Single replacements in a minibinder designed against a bacterial DUF4387 domain-containing protein

The binder covers a surface of the target, a bacterial DUF4387 domain-containing protein, that is built mainly from β-strands, with an adjoining helical segment. Nonpolar side chains lie among charged and polar ones across this patch. The binder is a helical miniprotein of 66 residues.

Target sequence: MNLSDVFDPSRGDTLYDLAEVMRSKNAGPLYLTFDMIFPDAAAYRRVLDSRVLTPELVSALYHVEQSDVSIVAFDAANAIKITIPRTGPTSGAPGDRDVYGAQQHEPLIGIRIPPAASSR

Starting binder sequence: HLSRAERDRIAKNFARYFLDQDIPPSPEQQRIVDAANDYDRGDDAAFAEFLRLVAEYRKQMRLAAQ

Co-folded model of the target and the binder:
Amino acid sequence: MNLSDVFDPSRGDTLYDLAEVMRSKNAGPLYLTFDMIFPDAAAYRRVLDSRVLTPELVSALYHVEQSDVSIVAFDAANAIKITIPRTGPTSGAPGDRDVYGAQQHEPLIGIRIPPAASSR
Amino acid sequence: HLSRAERDRIAKNFARYFLDQDIPPSPEQQRIVDAANDYDRGDDAAFAEFLRLVAEYRKQMRLAAQ
């Protein structure tokens, strides 16, 4: 995968632009979760149906195994939850300065989502 | 028995419940999420399966609390 392509401004709006809420938090001492809540079904389905959010992309951005990436869609809530393991001393370990994980969704915010008409 | 609006509200309430959890759904909980999504995507029969799975989940939670 060519990571620079998913951030190319010509591909569409960013996840940051489309989401009503983007947040991250520690899920116990060993995991991070990222929640994306969209303002309506159209924004949600555009993101989901683009298939840009994949274990392959997330694993590349966060340097984890693809098999350890969880992506769960909640259609009735127009929401997506992504969960990954934390590696090394960054989650709950001695020296972890961001015990809440609140800043760790930054690699996701710039991902470009094509318009719904181009996603078929 | 249940109206479309009541079914939609129940599915939404469970989606919010699982979204609010810190960790991803367990395999059993994922089957509940999948059935709710199938219903929301137009598979009306999936609502019965969703309710069956919720009832089994609640039964298992009651037994675990004993």

All structures and binding outcomes here come from computational prediction, not measurement. Each variant carries one binder replacement and is compared with the current lead, the best design up to that point, which is initially the starting sequence.

(1) With L19I, the predicted interaction with the target suffers. Binder L19, in helix 1, rests against target I37, F74 and A79 and makes a backbone hydrogen bond to target K81. The isoleucine variant cannot be placed reliably on the target. Both side chains are nonpolar and of equal size, so shape probably matters here.

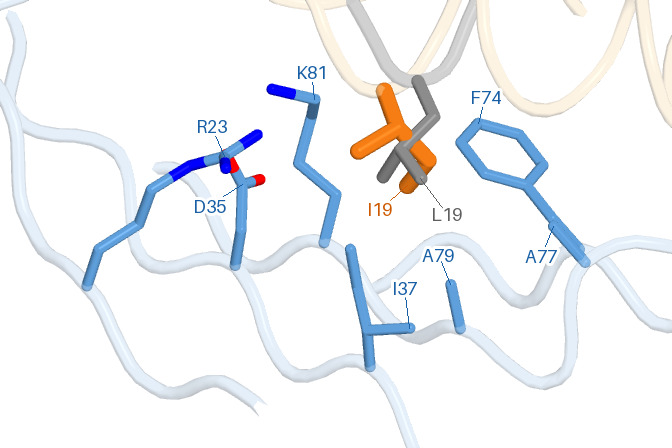
The L19I replacement near target I37, F74, A79 and K81, with the old side chain in gray, the new one in orange and target residues in blue. In every panel, a dashed line is a polar contact in that particular model; the discussion ignores those that don't recur across predictions.

(2) A55E does essentially nothing to predicted binding. The position lies in binder helix 3, where neither alanine nor glutamate keeps a steady contact with the target, so the added charge presumably has little to act on. The replacement is not kept.

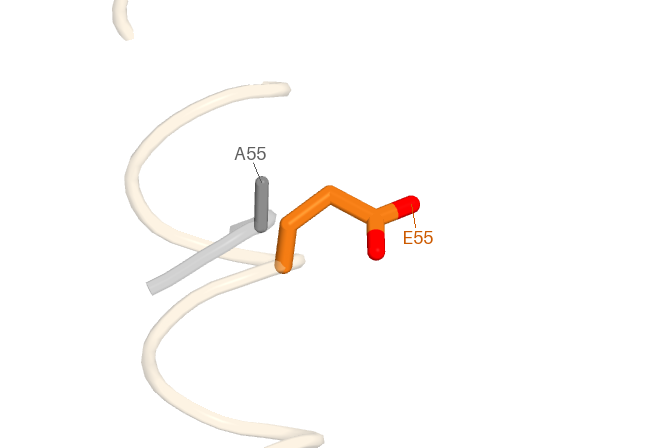
The A55E replacement, with no target residue close enough to draw.

(3) For binding to the target, N37H is predicted to be detrimental. Binder N37, in helix 2, hydrogen-bonds to the backbone of target A73 and D75 and lies against D75. With histidine, the docking becomes uncertain. Its ring can also form hydrogen bonds, but probably cannot match the geometry of the smaller amide.

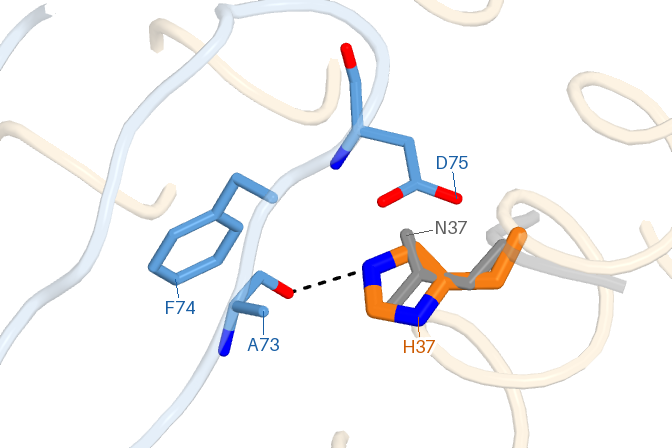
The N37H replacement beside target A73, F74 and D75.

(4) The modelled interaction suffers with F18N. Binder F18, in helix 1, contacts the ring of target F74, whereas the asparagine variant has no well-defined binding mode. A short polar amide is likely a poor neighbor for that nonpolar ring.

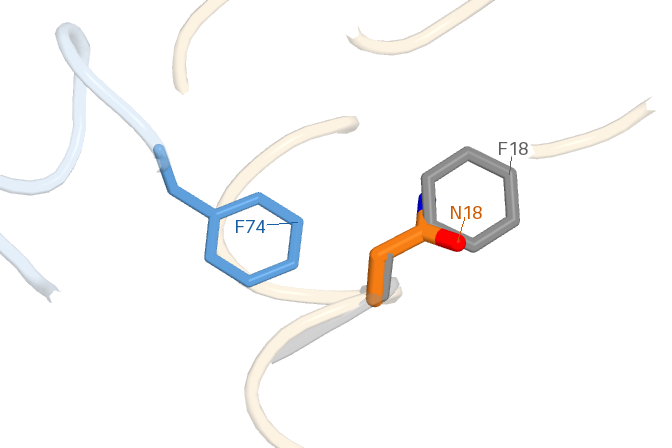
The F18N replacement and target F74.

(5) D40L reduces predicted binding relative to the current lead. Binder D40, in helix 2, touches target D75, bringing two negative charges together. Leucine removes one of them, yet no dependable complex emerges. Losing the charge is evidently not sufficient, and leucine may fit the space poorly.

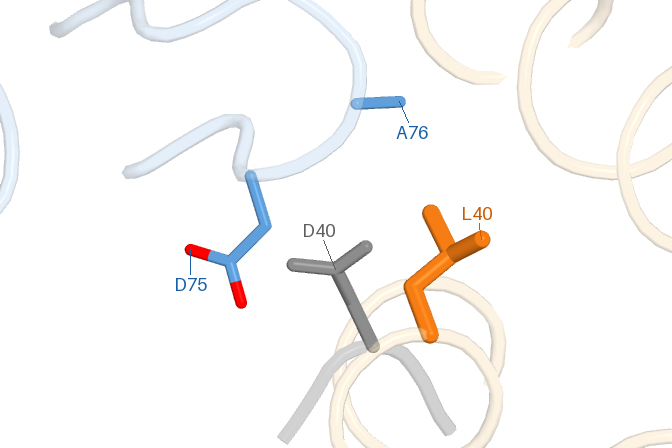
The D40L replacement beside target D75 and A76.

(6) N37Y is detrimental to computed binding, and the variant's position on the target is unresolved. The bulky phenol probably cannot reproduce the hydrogen bonds from binder N37 to the main chain of target A73 and D75. The starting design remains the current lead.

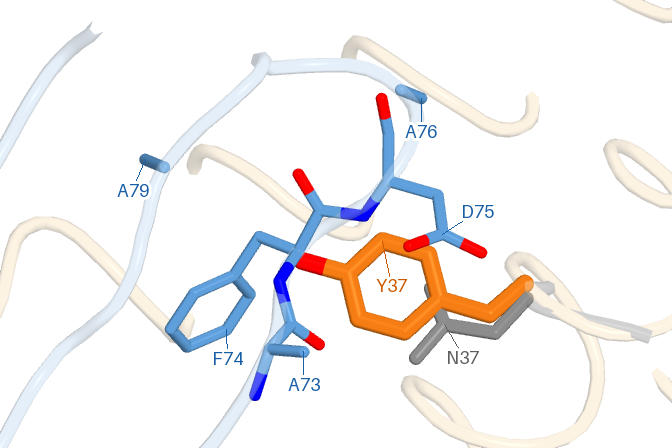
The N37Y variant overlaid on the earlier design's pose, near target A73, F74, D75 and A76.

(7) The predicted interaction benefits from I23G. Binder I23, in the loop between helices 1 and 2, only grazes target A27 and K81, whereas G23 forms a backbone hydrogen bond to K81. Binder F18 also gains a backbone hydrogen bond to that lysine, while binder L19 loses its own. Glycine allows backbone angles that isoleucine disfavors, which may let the loop settle against the target at little cost in packing. This variant becomes the current lead.

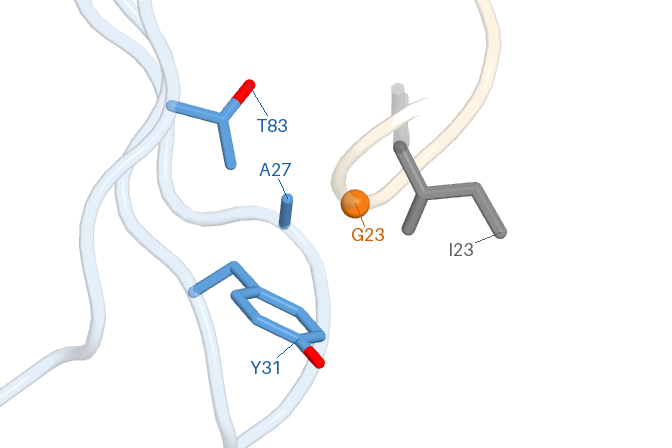
The I23G replacement near target A27, Y31 and T83.

(8) N37F sharply reduces predicted binding, leaving no trustworthy model of the complex. Phenylalanine has no side-chain donor or acceptor to take over the bonds from binder N37 to the backbone of target A73 and D75, and its ring may also crowd the site.

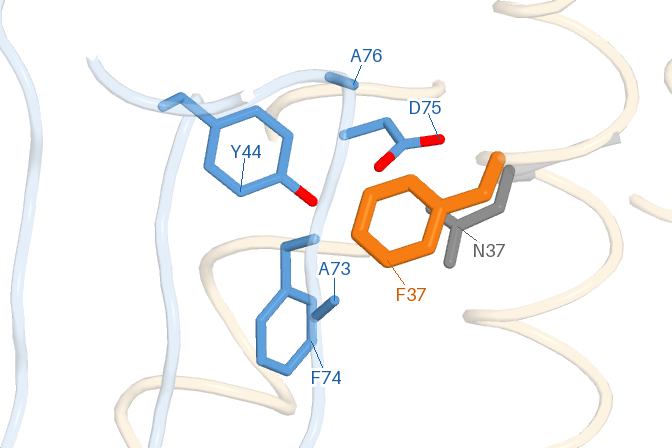
The N37F variant overlaid on the earlier design's pose, near target Y44, A73, F74 and D75.

(9) For modelled binding, Q21N is detrimental. Binder Q21, in the loop, makes a backbone hydrogen bond to target K81, and the asparagine variant does not dock convincingly. Asparagine keeps the amide on a chain one methylene shorter, and a backbone contact alone does not explain why that matters.

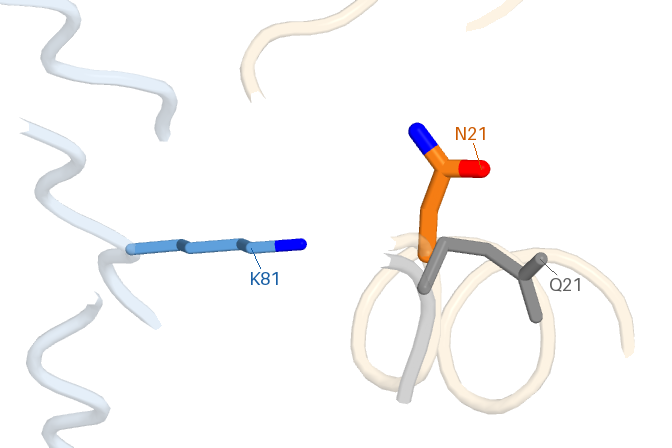
The Q21N replacement and target K81.

(10) The computed interaction is essentially unaffected by Q30R. Binder Q30, in helix 2, just brushes target V72, while the longer arginine lies against it. Elsewhere, binder L19 regains its backbone hydrogen bond to target K81, and binder F18 loses both its bond to K81 and its packing with target F74. These changes may offset each other, and the current lead keeps Q30.

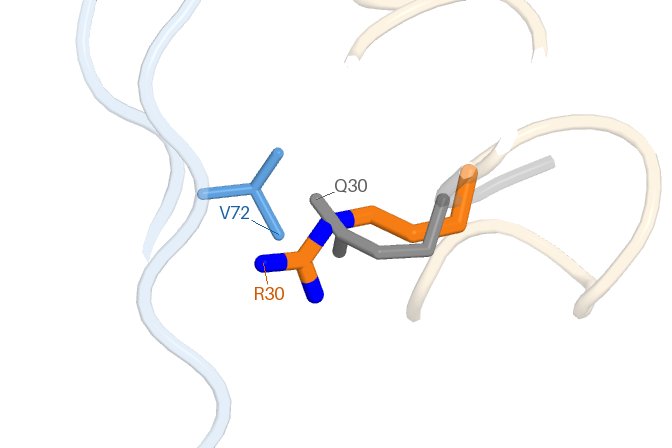
The Q30R replacement and target V72.

(11) L19S greatly reduces predicted binding. In the current lead, binder L19 nestles among target I37, F74, A79 and K81, but with serine no reliable arrangement is found. Serine is probably too small and polar to fill this site. Together with L19I, the result suggests a need for both the nonpolar bulk and the shape of leucine.

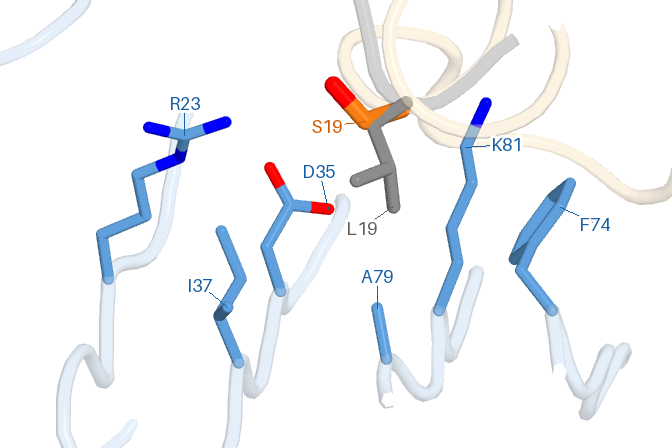
The L19S variant overlaid on the earlier design's pose, near target I37, F74, A79 and K81.

(12) A15W is predicted to be strongly detrimental. The methyl group of binder A15, in helix 1, sits against target F74, and the tryptophan variant has no clear placement. Where alanine already reaches the target, an indole ring likely has too little room.

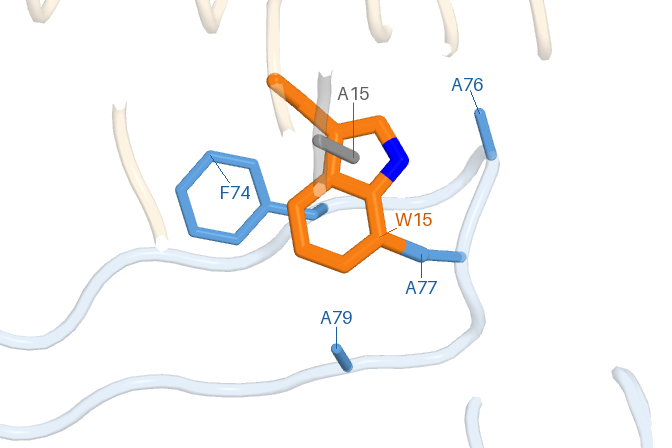
The A15W replacement near target F74, A76, A77 and A79.

(13) With N37Y, now in the design carrying G23, the modelled interaction suffers severely. The complex is again poorly defined. Histidine, phenylalanine and tyrosine all fall short at this position, consistent with a need for a compact amide facing the backbone of target A73 and D75.

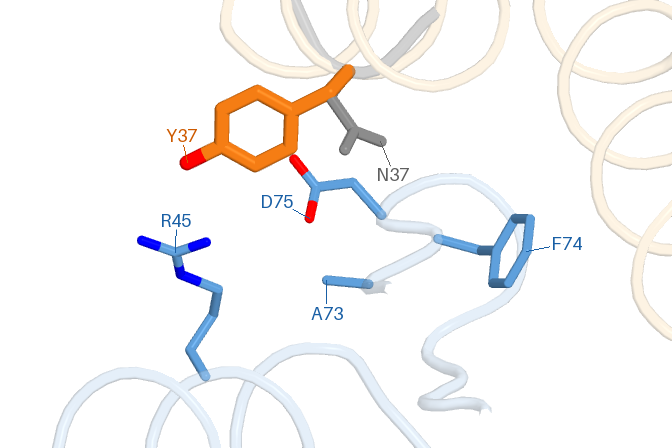
The N37Y variant overlaid on the earlier design's pose, near target R45, A73, F74 and D75.

(14) R41I reduces computed binding. Binder R41, in helix 2, forms a salt bridge with target D75, although it also lies near the positive charge of target R45. Isoleucine cannot form that ion pair, and the variant's docking is uncertain. The salt bridge appears to be worth more than any repulsion costs.

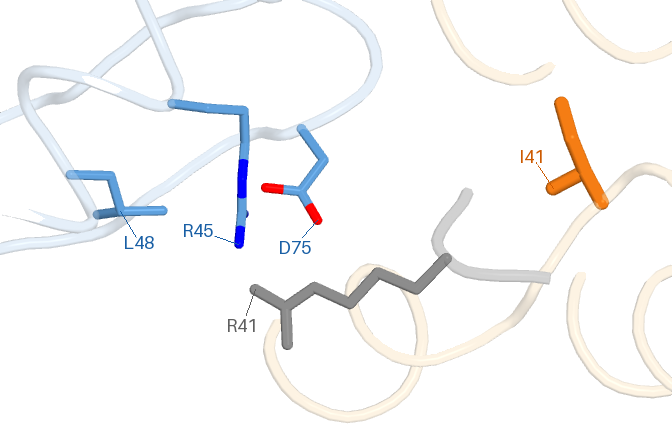
The R41I variant overlaid on the earlier design's pose, near target R45, L48 and D75.

(15) For predicted binding, D40V is highly beneficial. Valine removes the binder's negative charge next to target D75, keeps contact with that residue and adds packing against target A76. Since leucine also removes the charge but fares worse than aspartate, the compact shape of valine probably contributes. The comparison is imperfect, because only the valine variant carries G23. This variant becomes the current lead.

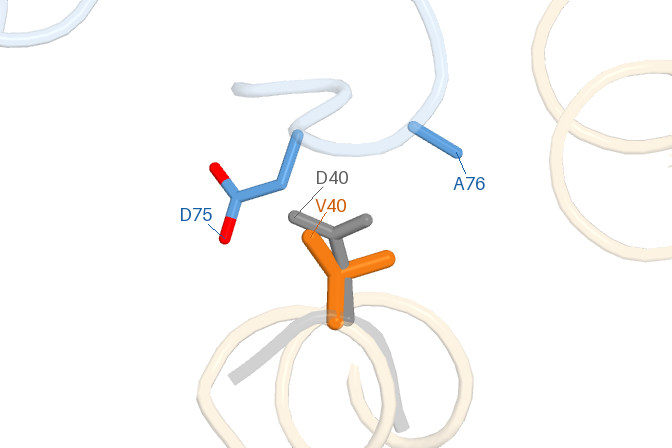
The D40V replacement beside target D75 and A76.

(16) The modelled interaction benefits from F18L. Binder F18 packs against target F74 and has a backbone hydrogen bond to target K81, whereas L18 makes only glancing contact with either. The contacts therefore do not explain the gain, although the contrast with F18N suggests that the position should stay nonpolar. The replacement is carried forward.

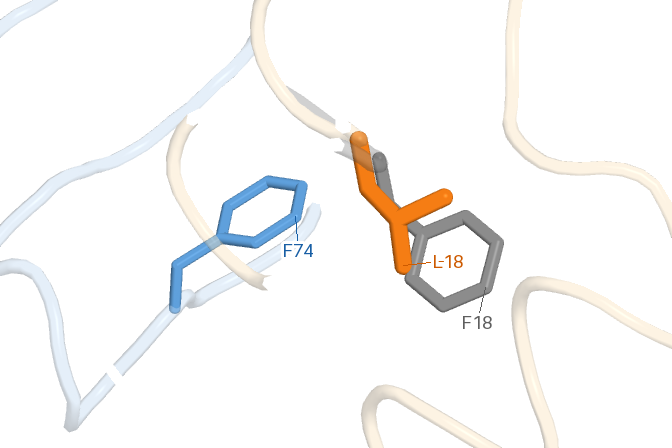
The F18L replacement and target F74.

(17) Relative to the current lead, P25L does almost nothing to predicted binding. Proline and leucine at this binder loop position both rest on target V72, so either nonpolar side chain seems adequate. Binder L18 gains packing against target F74 without a clear overall benefit, and P25 is retained.

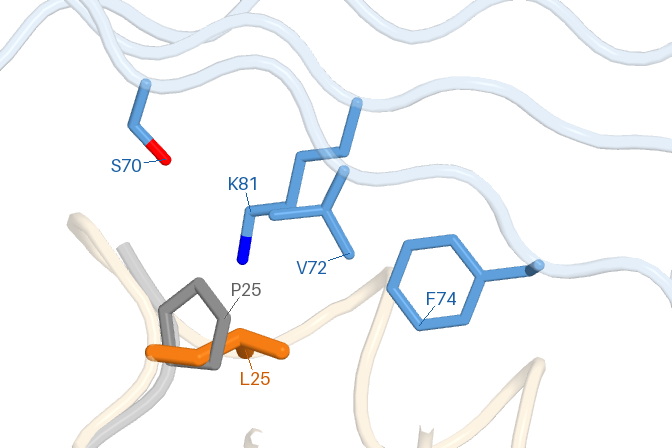
The P25L replacement near target S70, V72, F74 and K81.

The best design of the series combines I23G, D40V and F18L. Its predicted binding is far better than that of the starting design, and its interface is modelled with confidence.

Final binder sequence: HLSRAERDRIAKNFARYLLDQDGPPSPEQQRIVDAANDYVRGDDAAFAEFLRLVAEYRKQMRLAAQ

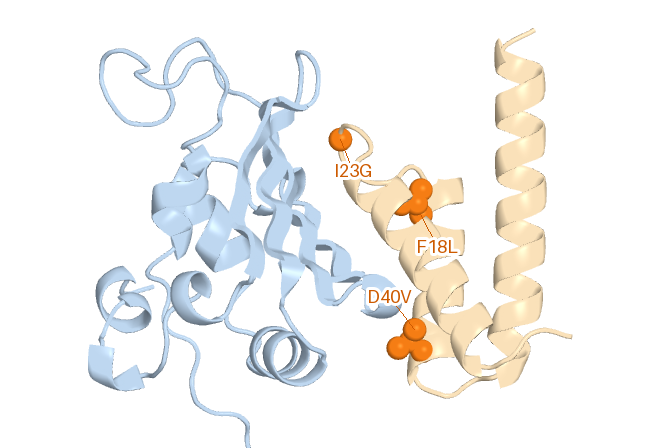
The final complex, with the target in pale blue, the binder in pale orange and the side chains that differ from the start as orange spheres.

The predictions favor a binder that surrounds target F74 with closely fitting nonpolar side chains: a small alanine at binder position 15, valine at 33, and leucine at 19, which also reaches target D35, I37, A79 and K81. At binder position 18, leucine is preferred to phenylalanine. In the binder loop, they favor Q21 and G23, both making backbone hydrogen bonds to target K81, and accept proline or leucine at 25 against target V72. The final model also places binder P24 against target Y31 and T83 and pairs binder D20 with target R23, though no variant tests these contacts.

Around target D75, the predictions favor three residues of binder helix 2: asparagine at 37 to bond with the target backbone, a compact, uncharged valine at 40, and arginine at 41 for the salt bridge. They disfavor a bulky ring at binder position 15, a short polar side chain at 18 or 19, isoleucine at 19 or 41, a shorter amide at 21, aromatic rings at 37, and aspartate or leucine at 40.